User: The target is a DUF3850 domain-containing protein from Lactococcus, possibly just one domain of it, and the binder is a 69-residue minibinder.

Target sequence: MKIFEKKLDVQFFEDVESGKKNFEVRINDCDYQVGDIIELKAYGKCCNYCDGKSYKKYYSGNCSGWMNCSESEAETIRAKIVSIMNAELYNCDEVRDDVLVMFGSYDLRDVKKVLSDYFKVDRLPKDYVVLEIEVIDK

Starting design: SRIRRVVELIAKLRRDAAAAREEGRRTGEREPYRREAERLERIAERTREWMLRHQRPGAAEKFRKLLAE

Computed backbone of the complex, before any changes:
């Protein structure tokens, strides 16, 4: 069992934390395995600055909204990787439509929306995976 | 039942691949049908591998049992 620390854009944080978004689209540069743990640290674009420039920061927050912070103070979601789908299989229409129920709890339409809106693509890029995640209670 | 649908999908992909190879023999246009058959066979094998290696252990074991039926 390995533990991976990854950045999670704050726009997705609440949905991932609640379980409404139970997948992560990521480049598989670290050999993810089922049963591994991913720690998702709140991170994102910050526009409240310093020469008027936008830059990325870690965030901490709750009822008052998101505030920038140090990495060690960042809000963090711990989740278990429960299934992994590679790009070859995801991009195959014959399988994707028939095996949606076997993805566990996530909807491929939600994955497609993330690919379109966030990644600006219509197919899962080569070497990317869709990780199905289950949030571990605090 | 969800896992059984994956078993059924793999079987269907393999039957469709065999049908494509037969159509290639019947029509004499072997190369397009061979490529389609190989594509479907690869999808079937990748789906099988996905169920065995990239799913919850309980799902993988149930899938293995249903394959043996």
């Amino acid at each position: 069992m390995k533990i991976f620390e990854k950045k999670l854009d704050v726009q997705f944080f609440e949905d991932v934390e609640s379980g409404k978004k139970n997948f992560e689209v990521r480049i598989n540069d670290c050999d993810y395995q089922v049963g591994d743990i991913i720690e998702l640290k709140a991170y994102g674009k910050c526009c409240n600055y310093c020469d008027g420039k936008s830059y990325k920061k870690y965030y901490s927050g709750n009822c008052s909204g998101w505030m920038n912070c140090s990495e060690s103070e960042a809000e963090t979601i711990r989740a278990k990787i429960v299934s992994i789908m590679n790009a070859e299989l995801y991009n195959c229409d014959e399988v994707r439509d028939d095996v949606l129920v076997m993805f566990g709890s996530y909807d491929l339409r939600d994955v497609k929306k993330v690919l379109s809106d966030y990644f600006k693509v219509d197919r899962l890029p080569k070497d990317y995976v869709v990780l199905e995640i289950e949030v571990i209670d605090k | 039942s969800r896992i059984r649908r994956v078993v059924e999908l793999i079987a269907k992909l393999r039957r469709d691949a065999a049908a494509a190879r037969e159509e290639g023999r019947r029509t004499g246009e072997r190369e397009p049908y061979r490529r389609e058959a190989e594509r479907l066979e690869r999808i079937a094998e990748r789906t099988r591998e996905w169920m065995l290696r990239h799913q919850r252990p309980g799902a993988a074991e149930k899938f293995r049992k249903l394959l043996a039926e």

How does this design sit on the target?

Expert: All structures and binding effects described here are computed predictions, not laboratory measurements. The binder uses two helices and a loop. On helix 1, R2, V6, L9 and L13 lie along the target stretch from E94 to M102. On helix 2, R39 forms a salt bridge with target E94, R42 and R46 both pair with target E88, and I43 touches target C92. Binder W50 hydrogen-bonds to the target's I84 backbone and rests against its M85, L89, M102 and F103.

In the binder's loop, H54 and R56 make backbone hydrogen bonds with target I84 and V82, respectively, and R56 also pairs with target E132 and E134.

User: What happens with I3L and R42Q together in the binder?

Expert: Predicted affinity is lower, so the start remains the parent, the design that further swaps are made on. There, I3 has no stable target contact, while R42 pairs with target E88. Losing that charge pair is a plausible cause, but the variant cannot be placed reliably, and the effects of the two swaps cannot be separated.

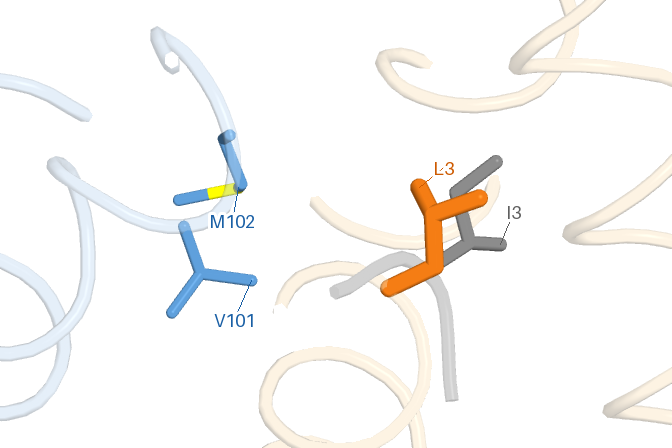
The I3L swap near target V101 and M102, with the old side chain gray, the new one orange and target residues blue. Each close-up shows one of several predicted models, with close polar atoms joined by dashes; the text goes by what most predictions agree on, which may be fewer bonds.

User: What about H54Y?

Expert: This swap is predicted to improve binding, and the design becomes the parent. Histidine and tyrosine both lie against target I84 and make the same backbone hydrogen bond to it. The larger ring may cover that hydrophobic side chain better, though the contacts themselves do not explain the gain.

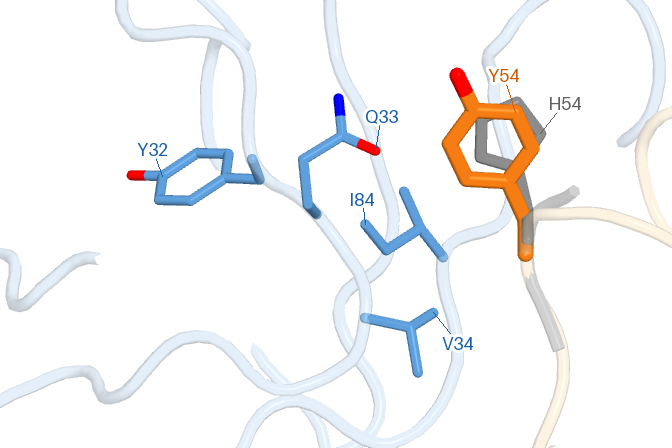
H54Y with target Y32, Q33, V34 and I84.

User: How does W50V fare?

Expert: The design is expected to be a much weaker binder. Valine still reaches target L89 and F103, but gives up the contacts with M85 and L100 and the hydrogen bond to I84 that tryptophan makes in this parent. A small side chain with no hydrogen-bond donor probably leaves this hydrophobic patch underfilled. W50 stays.

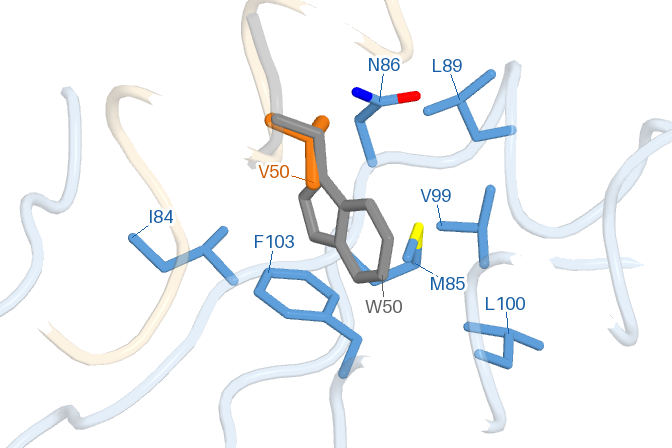
W50V among target I84, M85, L89, L100 and F103.

User: And T47N combined with W50Y?

Expert: Predicted affinity is far lower, and neither swap is kept. In the parent, T47 only grazes target L89 and V95, next to the patch that W50 covers. The variant has no dependable placement, so its contacts are unknown. A more polar pair of side chains may suit this greasy surface poorly, but this design cannot apportion the blame.

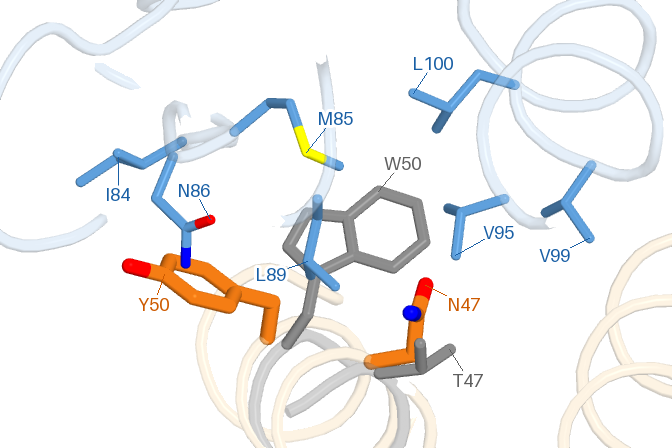
T47N and W50Y laid onto the parent's pose, near target I84, M85, L89, V95 and L100.

User: What does R46L do?

Expert: It gives higher predicted affinity and is carried forward alongside Y54. Arginine forms a salt bridge with target E88 and leans on L89, whereas leucine lies against both. Elsewhere, binder V6 and L9 shift from target V99 and V95 onto L100, and binder I43 picks up target E94. Nonpolar packing seems worth more here than the charge pair, perhaps because binder R42 already partners E88.

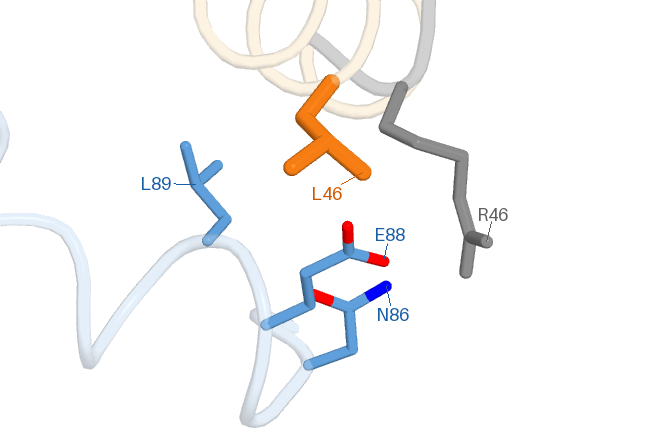
R46L beside target N86, E88 and L89.

User: Suppose W50F and M51A are made together.

Expert: The pair is predicted to impair binding severely, so the parent stands. Phenylalanine touches target S83, I84, M85, V99 and F103, but loses L89 and cannot donate tryptophan's hydrogen bond. Alanine, like methionine, contacts target F103. The whole binder also shifts, and its R2 loses hydrogen bonds to the target backbone at M102 and F103. Either swap, or both, could be responsible.

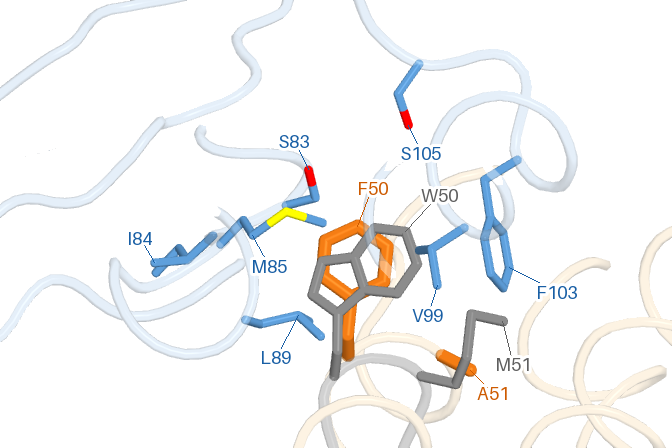
W50F and M51A with target S83, I84, M85, L89, V99 and F103.

User: What is the effect of R42G?

Expert: Predicted affinity is much lower, and R42 is retained. Its salt bridge with target E88 disappears, and glycine offers no lasting contact in exchange. Binder V6 and L9 also slip off target L100. The missing charge pair probably matters, and glycine's flexibility may additionally loosen helix 2.

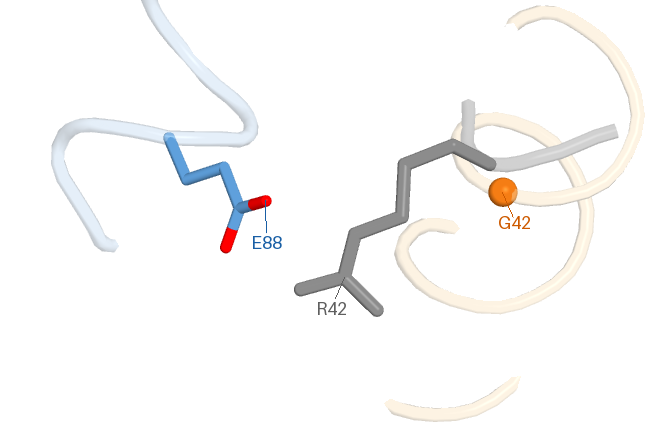
R42G opposite target E88.

User: How about L46D?

Expert: A far weaker binder is expected, so leucine stays. Where L46 rests on target E88 and L89, aspartate puts a negative charge close to the negative E88. Repulsion and lost packing are the likely causes, and helix 1 also loses contacts with target L100.

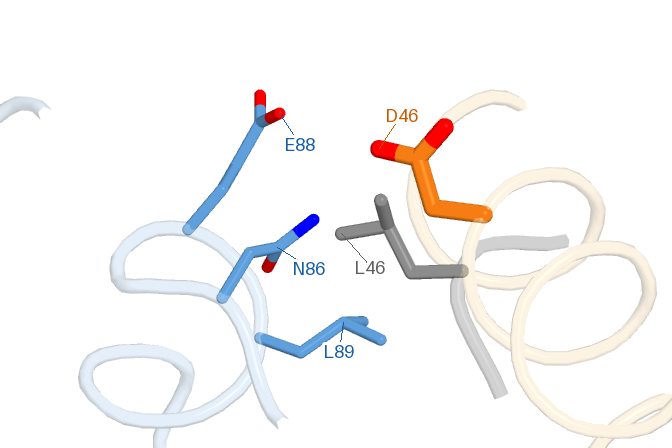
L46D next to target N86, E88 and L89.

User: What comes of R56K in the loop?

Expert: It is predicted to impair binding and is not adopted. Lysine preserves the backbone hydrogen bond and packing with target V82, but pairs only with E134, where arginine spans E132 and E134. Arginine's broad charged group may be better at engaging both acids at once.

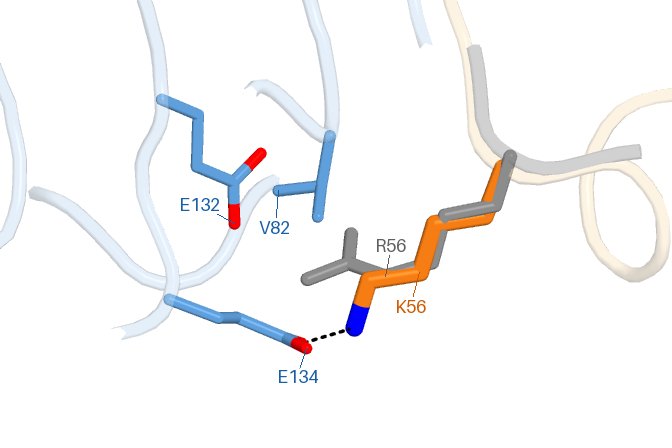
R56K with target V82, E132 and E134.

User: And W50D together with R56Y?

Expert: This design has far lower predicted affinity and is set aside. No trustworthy bound arrangement emerges, so only the parent's contacts offer clues. Aspartate would bring a charge to the hydrophobic patch of target M85, L89 and F103, and tyrosine cannot form R56's salt bridges with target E132 and E134. Both could contribute.

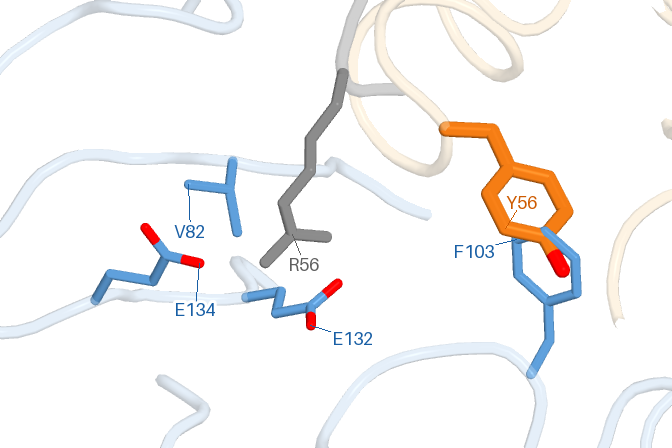
R56Y laid onto the parent's pose, near target V82, F103, E132 and E134.

User: What does W50Y do by itself?

Expert: The design is expected to be a weaker binder, so the parent keeps W50. Tyrosine covers much the same surface, touching target I84, M85, L89, L100 and F103, yet the hydrogen bond to the I84 backbone is gone and helix 1 contacts rearrange. This suggests that an aromatic ring does only part of the job, and that tryptophan's shape and ring NH both count.

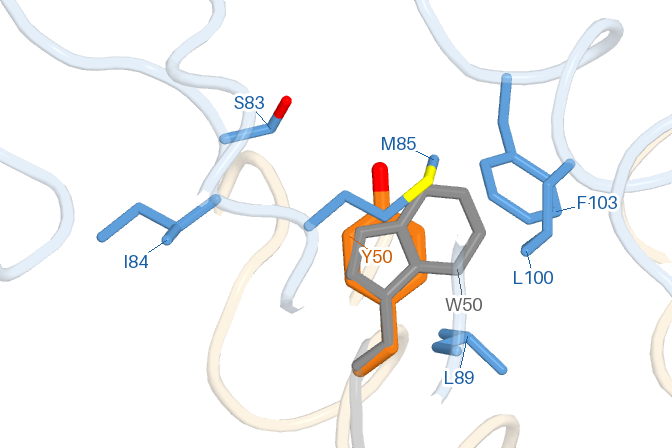
W50Y among target S83, I84, M85, L89, L100 and F103.

User: How does a design with M51R and R53Y compare?

Expert: Its predicted affinity is much lower, leaving the parent unchanged. Before the swaps, M51 sits against target F103 and R53 just brushes target V34. Afterward, the binder's position is too uncertain to read. A charge in place of methionine may disturb the packing around F103, but an effect of R53Y cannot be excluded.

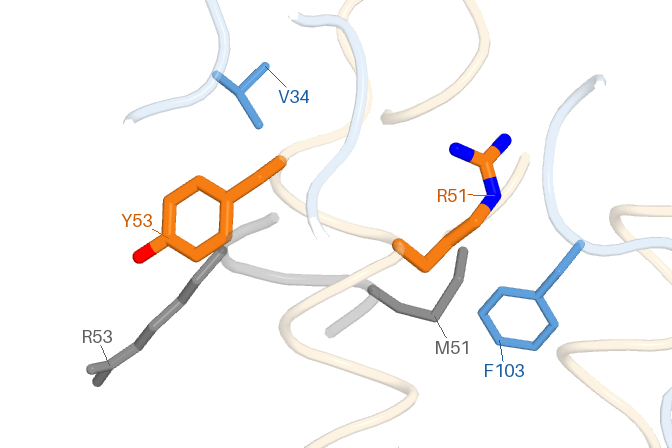
M51R and R53Y with target V34 and F103.

User: What about K12R plus T47I?

Expert: Together they are predicted to improve binding, and this design becomes the parent. K12 has no consistent partner, whereas R12 forms a salt bridge with target D97. Isoleucine contacts target L100 just as threonine does, but offers it a wholly nonpolar surface, and binder W50 now reaches L100 too. Both changes are chemically reasonable, and this comparison credits only the pair.

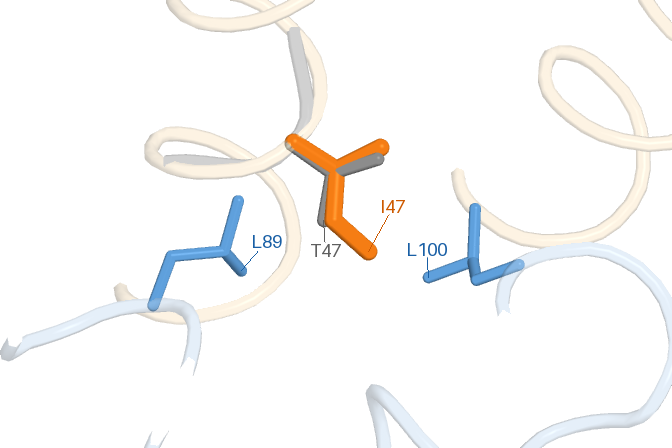
T47I beside target L89 and L100.

User: What happens with R12H?

Expert: Predicted affinity is about the same, and the parent keeps R12. Histidine loses the salt bridge to target D97 and finds no regular contact of its own. That bridge therefore appears to add little, which points indirectly to T47I as the more useful half of the preceding pair.

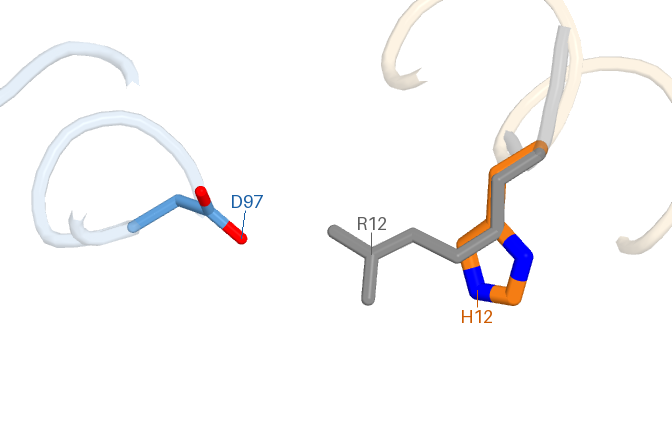
R12H near target D97.

User: And R56K on this parent?

Expert: Here, predicted binding is essentially unchanged. Both residues keep the backbone hydrogen bond and packing with target V82, though binder Q55 loses touch with target F103. In this parent, arginine pairs only with target E132, and lysine pairs with E134 instead. Trading one bridge for another may explain why the swap is neutral now, whereas earlier it gives one up outright.

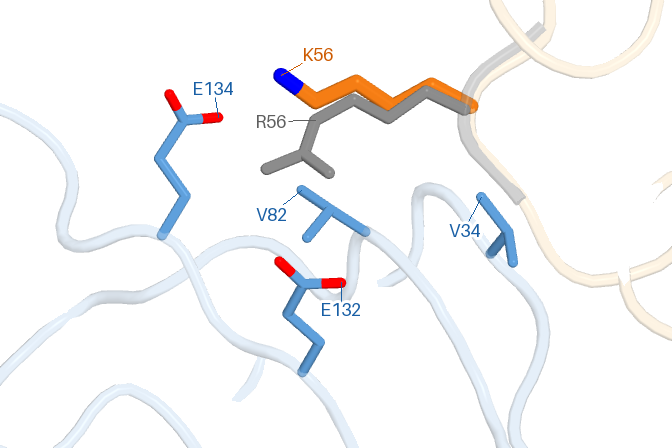
R56K alongside target V34, V82, E132 and E134.

User: How does L46Q turn out?

Expert: It is predicted to impair binding greatly, and L46 remains. Glutamine still touches target E88 and even hydrogen-bonds to it, but no longer reaches L89. Taken with arginine and aspartate, this suggests that the position rewards nonpolar contact with L89 more than a polar interaction with E88.

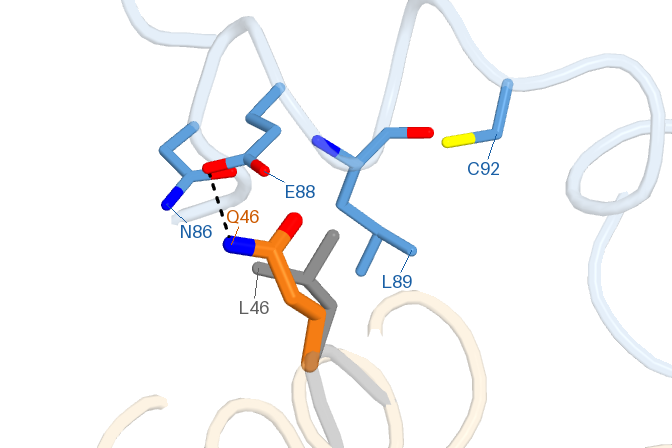
L46Q with target N86, E88, L89 and C92.

User: Which design ranks best overall?

Expert: It is the one carrying K12R, R46L, T47I and H54Y. Its predicted affinity is far higher than that of the start, and its interface is modelled with confidence.

Final design: SRIRRVVELIARLRRDAAAAREEGRRTGEREPYRREAERLERIAELIREWMLRYQRPGAAEKFRKLLAE

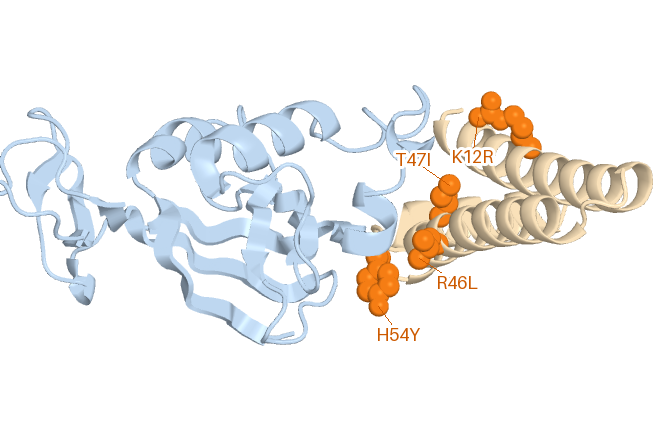
The whole final complex, with the target pale blue, the binder pale orange and the side chains that differ from the start shown as orange spheres.

User: What does this target want from a binder?

Expert: The predictions favor hydrophobic cover over target M85, L89, L100 and F103. At its center is binder W50, whose large ring also hydrogen-bonds to the target's I84 backbone. Around it they favor nonpolar L46 and probably I47 and M51, while helix 1 lies across target V99, L100 and F103. In the binder's loop, tyrosine is preferred to histidine at position 54, against target I84.

Positive side chains suit the surrounding acids, most clearly binder R42 opposite target E88. Arginine at binder position 56 matches or beats lysine, depending on the parent, while the bridge from R12 to target D97 looks optional. Binder R39 pairs with target E94, but no swap tests its worth.

The predictions argue against smaller side chains at binder position 50, even aromatic ones, against glycine at 42, and against polar or charged residues at 46, where a hydrogen bond or salt bridge does not appear to make up for leucine's packing.